The target was a Rap1a immunity protein domain-containing protein from Rhodobacterales, and the sequence used may represent a single domain of it. Its binding site was a mostly helical surface, with a nonpolar centre bordered by polar and aromatic side chains. All structures and binding effects described here were inferred by computation, and none was measured.

Target sequence: MSAICAIYPQESAAEGFTGSEFTEWSEAGQNNYIETSVTMAGMVFSQTHPSVATCINYWYFASASGDSEVKMIRDTVEQYNTAHPSGVILAVILRECPLDS

Starting design, a 94-residue minibinder: DEEDPAELARFFARMGERLKEAESEEEIEEIFDEIMEEIEENPSSRRYFNKVLMEIASSLSLSQLRFAIRHYLRHKPPEQRQQAEDFLDLILAL

In silico complex, binder last:
């Protein structure tokens, strides 16, 4: 049982958006949402957990394109496709950039 | 007319400084409009903006941060906005 599953248990597929629905979006739409999510996390964490925001900057913005980071996140959302993609994205961020770092 | 990385970096650094100095929602909206025009002409430049936005966020008041996030999301497709608000709720719960 992975830490990602333990952090974000499935609430209700009938009442929530899931990774299965997310993967039906165009790849460009998925990429844009992931970029938006990571950027918002960095903005909020810069005020609440500055070390996490610094880590996000090193990890996610290390390359000019971000293609490999975005693809890894898309693949993870697809792997955990009964969960809300926001929860999976946050879990990936916190795996790469733990709160105690 | 292609992007010059140094020129793009300077453009978005200037936009970031303007965002830090903005005192009203209207000023923030005007700055975002200029940024979105640049991104429409050169979509690859979006990462420069996102990086700058994250870098200046620590300099913003909580109120300014809320306005900046609102305008950032306003320029996203409507189908993404609810999901982005769900994501924001998760981050804030930490």
């Amino acid at each position: 049982m992975s830490a990602i599953c333990a952090i974000y248990p499935q609430e209700s597929a009938a009442e929530g958006f899931t990774g299965s629905e997310f993967t039906e979006w165009s790849e460009a739409g998925q990429n844009n949402y992931i970029e938006t999510s990571v950027t918002m996390a960095g903005m909020v964490f810069s005020q609440t957990h500055p070390s996490v925001a610094t880590c996000i900057n090193y990890w996610y913005f290390a390359s000019a394109s971000g293609d490999s980071e975005v693809k890894m996140i898309r693949d993870t959302v697809e792997q955990y496709n009964t969960a809300h993609p926001s929860g999976v994205i946050l879990a990936v961020i916190l795996r790469e950039c733990p709160l105690d770092s | 007319d292609e992007e010059d990385p140094a020129e793009l970096a300077r453009f978005f650094a200037r936009m970031g400084e303007r965002l830090k100095e903005a005192e009203s929602e209207e000023e923030i909206e005007e700055i975002f409009d200029e940024i979105m025009e640049e991104i429409e002409e050169n979509p690859s430049s979006r990462r420069y903006f996102n990086k700058v936005l994250m870098e200046i966020a620590s300099s913003l008041s909580l109120s300014q941060l809320r306005f900046a996030i609102r305008h950032y999301l306003r320029h996203k497709p409507p189908e993404q906005r609810q999901q982005a608000e769900d994501f924001l709720d998760l981050i804030l719960a930490l």

In the starting model, binder helix 3 lay along target E35, T39, G42, M43 and F61. Helix 4 covered target T36, M40 and M43, while helix 5 ran from target W25, Y33 and H84 to a nonpolar patch around A41, V44, F45 and L90. Each trial applied mutations to the best design so far, termed the baseline, and was judged against it.

In trial 1, L62M left predicted binding essentially unchanged. Leucine and methionine at this helix 4 position both only grazed target Q47, so the exchange had little bearing on the interface. The starting design remained the baseline.

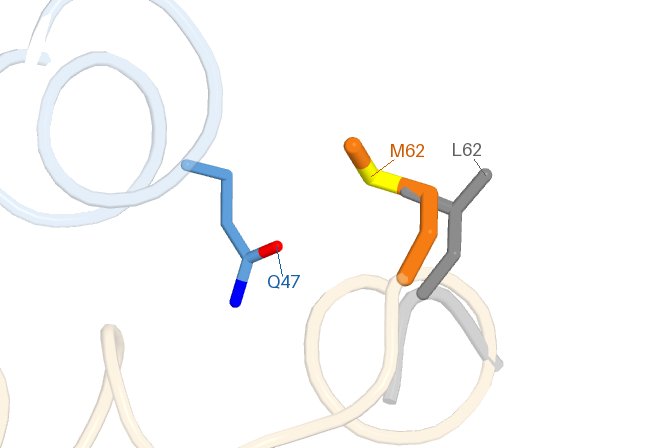
Binder mutation L62M beside target Q47, with the old side chain in gray, the new one in orange and the target in blue. Throughout, dashed lines are the polar contacts of just the one model drawn; the text follows the consensus of the predictions, so the two can differ.

Trial 2, L65A/L94M, gave a much poorer predicted binder and was discarded. Binder L65 in helix 4 had rested against target M43 and Q47, whereas alanine scarcely reached Q47, and binder Y72 lost its packing on target T39 and M40. At the binder's C-terminus, M94 kept target F45 and L90 and added target L94 and L99. Weaker central packing may have outweighed this peripheral gain, although the mutations were not tested separately.

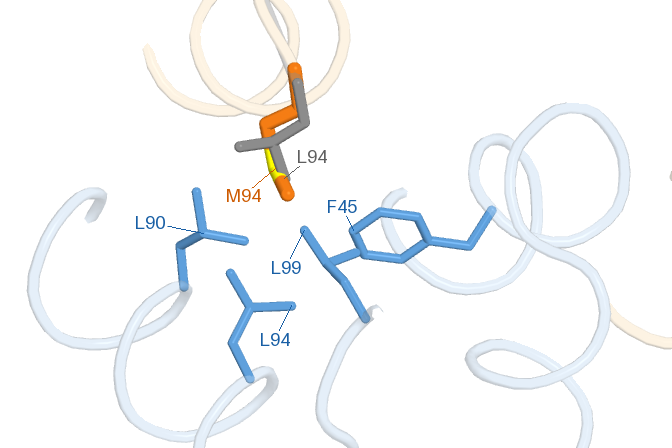
Binder mutation L94M with target F45, L90, L94 and L99.

M54K/I91E, in trial 3, was predicted to impair binding severely. Binder M54 in helix 3 had contacted target G42, I56, N57 and F61, and binder I91 in helix 5 had covered target A41, V44 and F45. The variant could not be placed reliably on the target, so its contacts were unknown. Burying charges against largely nonpolar surfaces is costly, which probably explained the result, but either mutation could have been responsible.

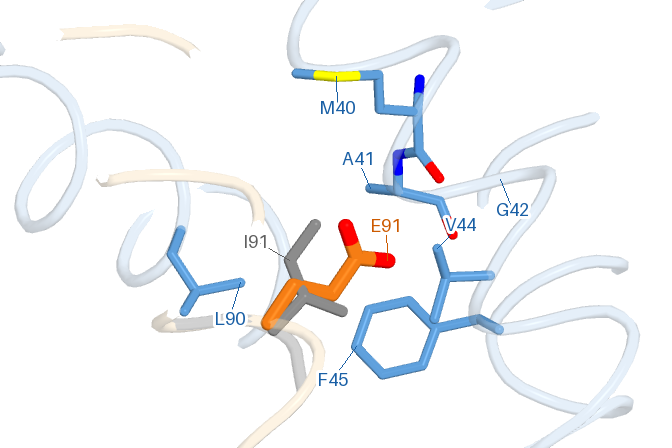
Binder mutation I91E with target A41, V44, F45, L90 and nearby residues.

Predicted binding was reduced by L60H/K76W in trial 4. Both positions lay in binder loops. H60 preserved the backbone hydrogen bond to target Q47, while W76 lay against target N32, Y33 and T36 without the hydrogen bonds that lysine had made to N32 and T36. Binder Y72 also lost contact with target T39 and M40. The new aromatic packing may not have repaid these losses, though the histidine could also have contributed.

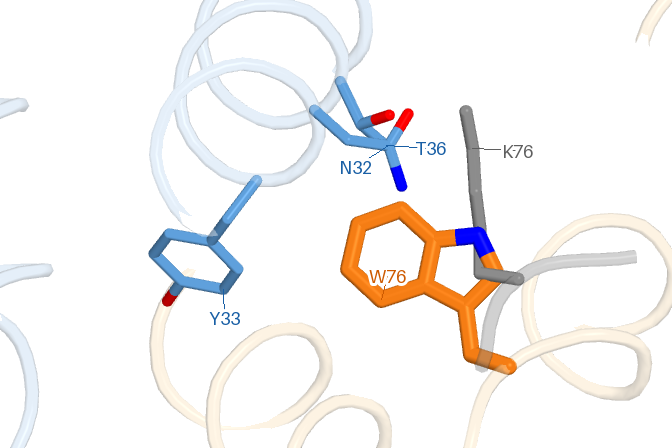
Binder mutation K76W with target N32, Y33 and T36.

Trial 5 introduced A57Y, which was expected to hurt binding. Like alanine, tyrosine at this helix 3 position touched target M43 and made a backbone hydrogen bond to target Q47. Binder R46 gained a salt bridge to target E35, but binder R47, N50 and K51 lost contacts with target Y60, T39 and F61, respectively. The bulky ring seemed to shift the seating of the helix without finding a new partner of its own.

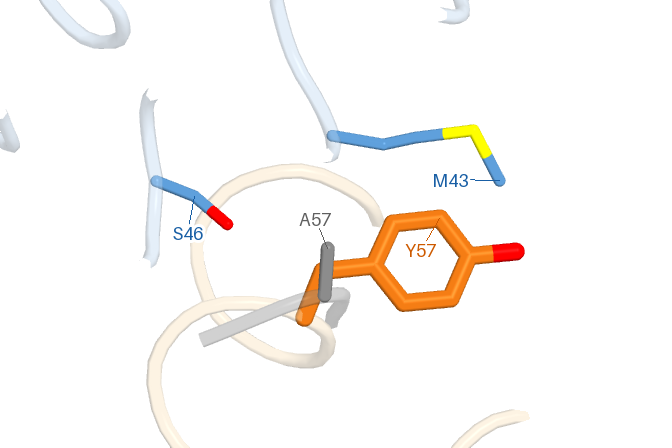
Binder mutation A57Y with target M43 and S46.

In trial 6, L65Y/A84W greatly reduced predicted binding. Binder Y65 retained target M43 and Q47, added V44, and hydrogen-bonded to the backbone of M43 and V44. In helix 5, binder A84 had only brushed target Y33 and M40, whereas tryptophan pressed against Y33 and T36. Meanwhile, binder Q80 lost target Y33 and binder F87 lost target M40, suggesting that one or both larger side chains made contacts at their neighbours' expense.

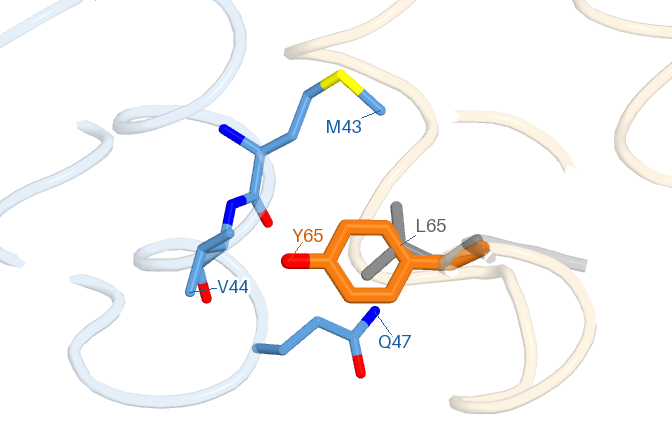
Binder mutation L65Y with target M43, V44 and Q47.

The A84V/L94W variant of trial 7 was a far poorer predicted binder. Binder V84 reached target Y33 and T36, but W94 found no stable contact where leucine had met target F45 and L90. Binder L90 and I91 also came away from target S86 and F45, respectively. The end of helix 5 appeared to have loosened, an effect that could not be assigned to either mutation alone.

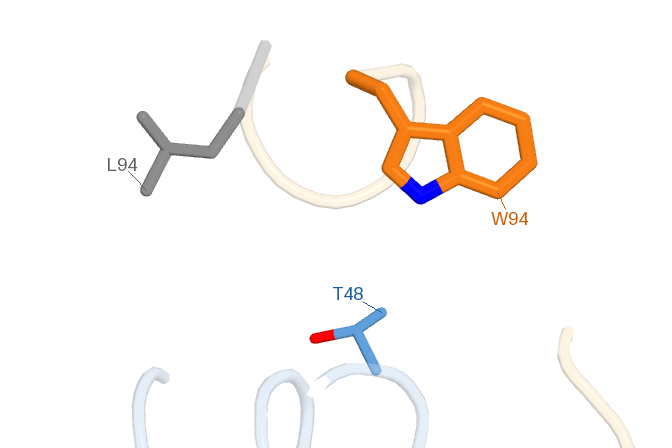
Binder mutation L94W with target T48, the old binder superimposed on the new pose.

L60E, in trial 8, was predicted to impair binding. This loop residue kept its backbone hydrogen bond to target Q47, and the contacts did not explain the decline. Leucine may have helped to support the binder's own structure between helices 3 and 4.

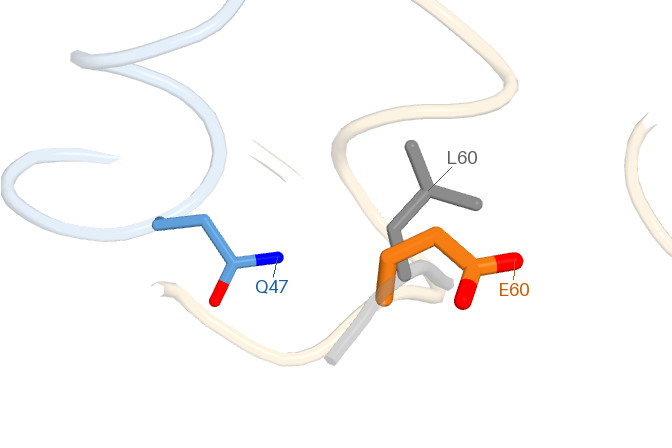
Binder mutation L60E beside target Q47.

With F87V in trial 9, predicted binding fell sharply. The binder's phenylalanine had extended from helix 5 into a pocket lined by target S37, M40, A41, S86, I89 and L90, of which valine reached only S86. Binder L94 also lost target L90. As a single mutation, this trial tied the loss to position 87, most likely because a short, branched side chain could not fill the space occupied by the ring.

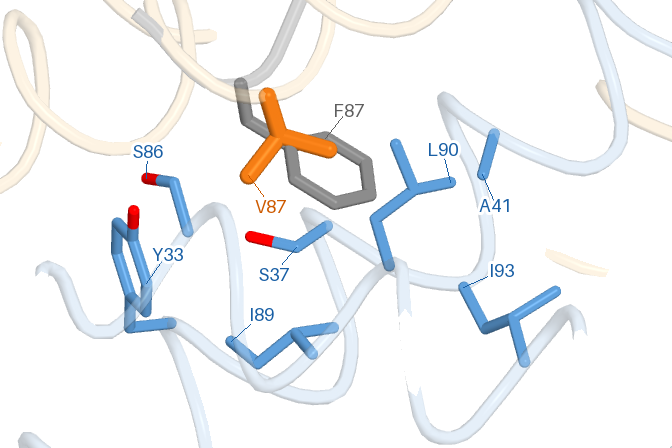
Binder mutation F87V with target S37, A41, S86, I89, L90 and nearby residues.

Trial 10, I69L/Q80A, was expected to hurt binding. In helix 4, binder L69 kept target M43 and added M40, while in helix 5, binder A80 kept target W25 but gave up Y33. Farther away, binder N50 exchanged its contacts with target E35 and T39 for a hydrogen bond to target N57. Either the lost packing or this rearrangement might have accounted for the result.

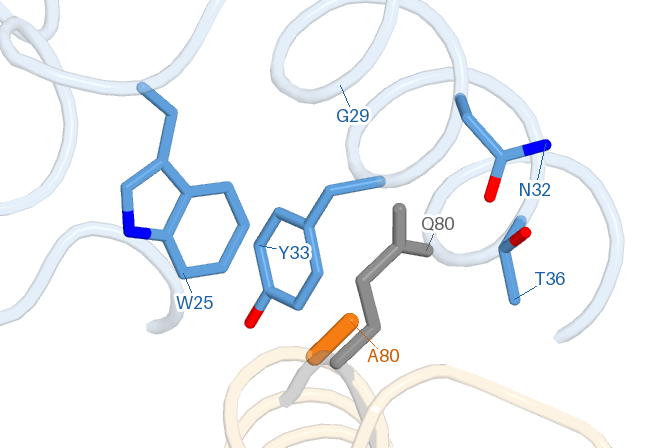
Binder mutation Q80A with target W25, G29, N32, Y33 and T36.

A57Y/L60I produced a poorer predicted binder in trial 11. Binder Y57 lay against target S46 and P50 instead of M43, and binder I60 lacked the backbone hydrogen bond that leucine had made to target Q47. New contacts appeared, including binder F49 with target T39, but binder R47 lost its bond to the target Y60 backbone and binder N50 lost target E35 and T39. As in trial 5, the pattern suggested a displaced helix 3. The baseline was still the starting design.

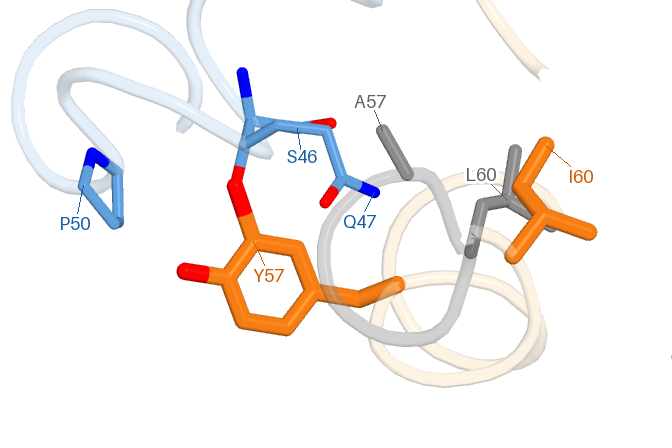
Binder mutations A57Y/L60I with target S46, Q47 and P50, the old binder superimposed on the new pose.

In trial 12, N50S/D86Y was predicted to improve binding greatly. Binder N50 in helix 3 had hydrogen-bonded to target E35 and touched T39 and F61, of which serine kept only F61. In helix 5, binder D86 had hydrogen-bonded to target H84, whereas tyrosine packed against both H84 and S86. Binder Q83, A84 and L90 gained contacts with target H84, Y33 and L90, respectively. The ring's broad surface may have seated helix 5 more closely, and the smaller serine may have eased the fit of helix 3, but their shares were not separated. Both mutations entered the baseline.

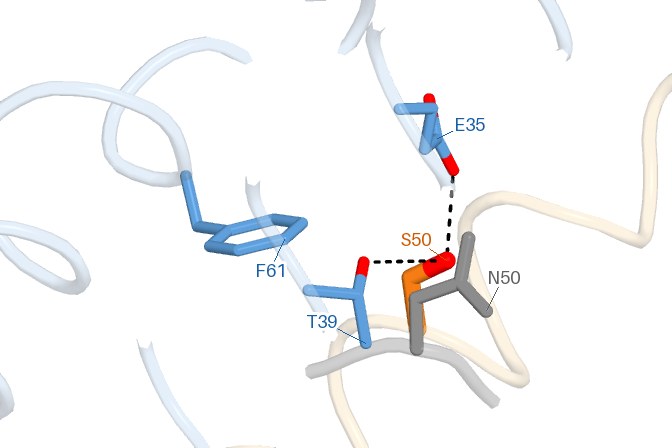
Binder mutation N50S with target E35, T39 and F61.

R46S, in trial 13, was expected to help binding. The binder's arginine in helix 3 had made only marginal contact with target E35, whereas serine formed a hydrogen bond to it. Binder M54 gained packing on target T39, although binder S50 lost target F61 and binder L90 lost target L90. A short hydroxyl side chain may have met the carboxylate at less cost in flexibility than a long, charged one. R46S was carried forward with N50S/D86Y.

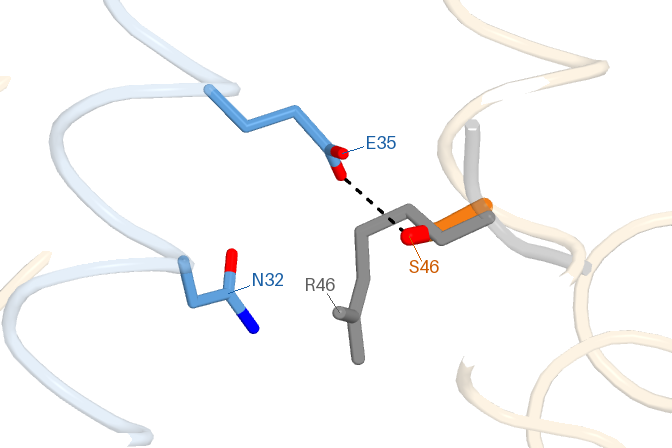
Binder mutation R46S with target N32 and E35.

Predicted binding was strongly reduced by M54F/A84L in trial 14. In the baseline, binder M54 sat against target V38, T39, G42 and F61. Phenylalanine kept G42 and F61 but traded the others for target M43, A53, I56 and N57, and the hydrogen bond from binder S50 moved from target T39 to N57. Binder L84 pressed on target Y33 and T36, which alanine had hardly touched. The rigid ring may have fitted less well than flexible methionine, but crowding at position 84 was also plausible, since all three variants enlarging it had fared much worse.

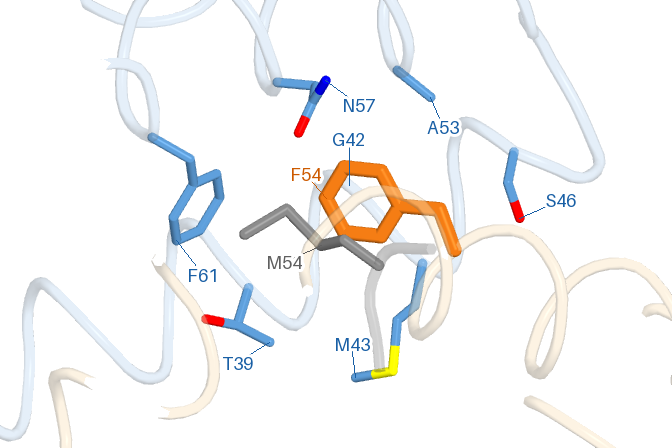
Binder mutation M54F with target T39, G42, M43, A53, N57, F61 and their surroundings.

Trial 15, E38V/Q83G, yielded a much poorer predicted binder. Binder position 38 in helix 2 had no consistent target contact before or after. Binder Q83 had packed against target F17, Y33 and H84, with a hydrogen bond to H84 and backbone-mediated bonds to Y33 and S86, whereas glycine merely skimmed H84 and S86. Loss of this network, together with glycine's tendency to destabilize helices, was the likelier cause, though an effect of E38V on the fold was not excluded.

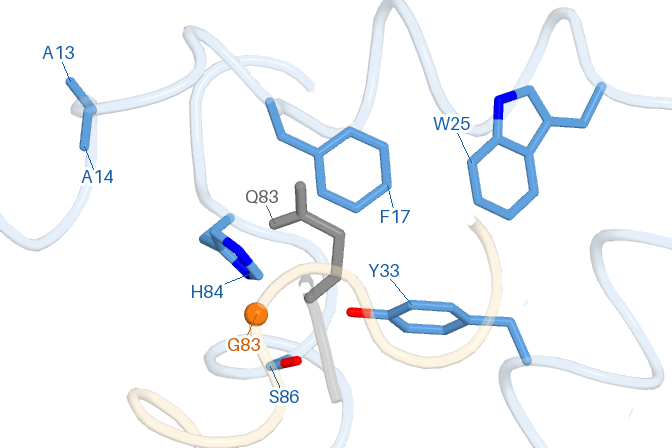
Binder mutation Q83G with target F17, Y33, H84, S86 and nearby residues.

After Q82H in trial 16, predicted binding was about the same. The binder's glutamine in helix 5 had lightly touched target A13. Histidine formed a hydrogen bond to target E15, and binder Q80 gained one to target N32. Such bonds at the rim compete with water and may have added little. The mutation was not retained.

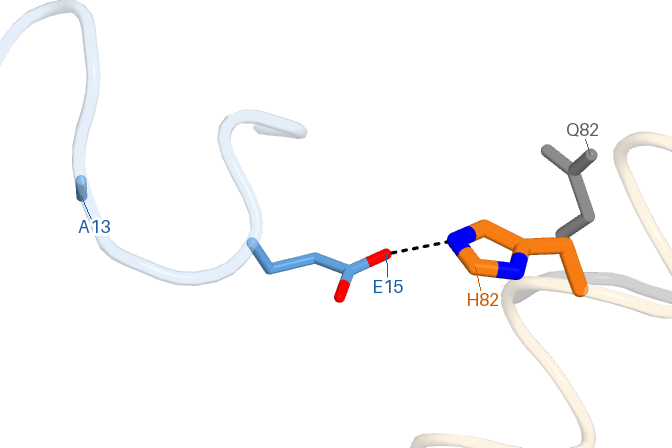
Binder mutation Q82H with target A13 and E15.

The best design overall carried R46S/N50S/D86Y. It was a far better predicted binder than the starting design, and its interface was modelled with confidence.

Final sequence: DEEDPAELARFFARMGERLKEAESEEEIEEIFDEIMEEIEENPSSSRYFSKVLMEIASSLSLSQLRFAIRHYLRHKPPEQRQQAEYFLDLILAL

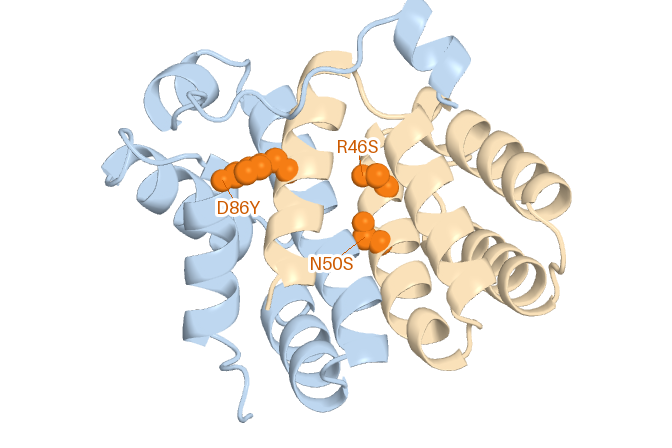
The final complex, with the target in pale blue, the binder in pale orange and the R46S/N50S/D86Y side chains as orange spheres.

Taken together, the predictions favored a binder that covered the target's nonpolar centre with closely fitted hydrophobic side chains. The clearest case was the large aromatic ring of binder F87 in the pocket around target M40, A41 and I89. Paired mutations suggested, less directly, keeping binder M54 against target G42 and F61, binder L65 against target M43, and binder I91 and L94 against target F45. Single mutations favored a small alanine over tyrosine at binder position 57, and leucine over glutamate at 60.

Around that centre, the predictions favored a short hydrogen-bond donor at binder position 46 facing target E35, and serine at binder position 50 combined with tyrosine at 86, beside target T39 and H84, respectively. They were also consistent with preserving the polar contacts of binder K76 and Q83. The changes to avoid were shrinking binder F87 or adding bulk at 57 and, on the evidence of pairs, placing charges at binder positions 54 and 91, enlarging 84, or removing the side chain at 83. Extra contacts alone were a poor guide, since larger residues often gained them while established ones nearby were lost.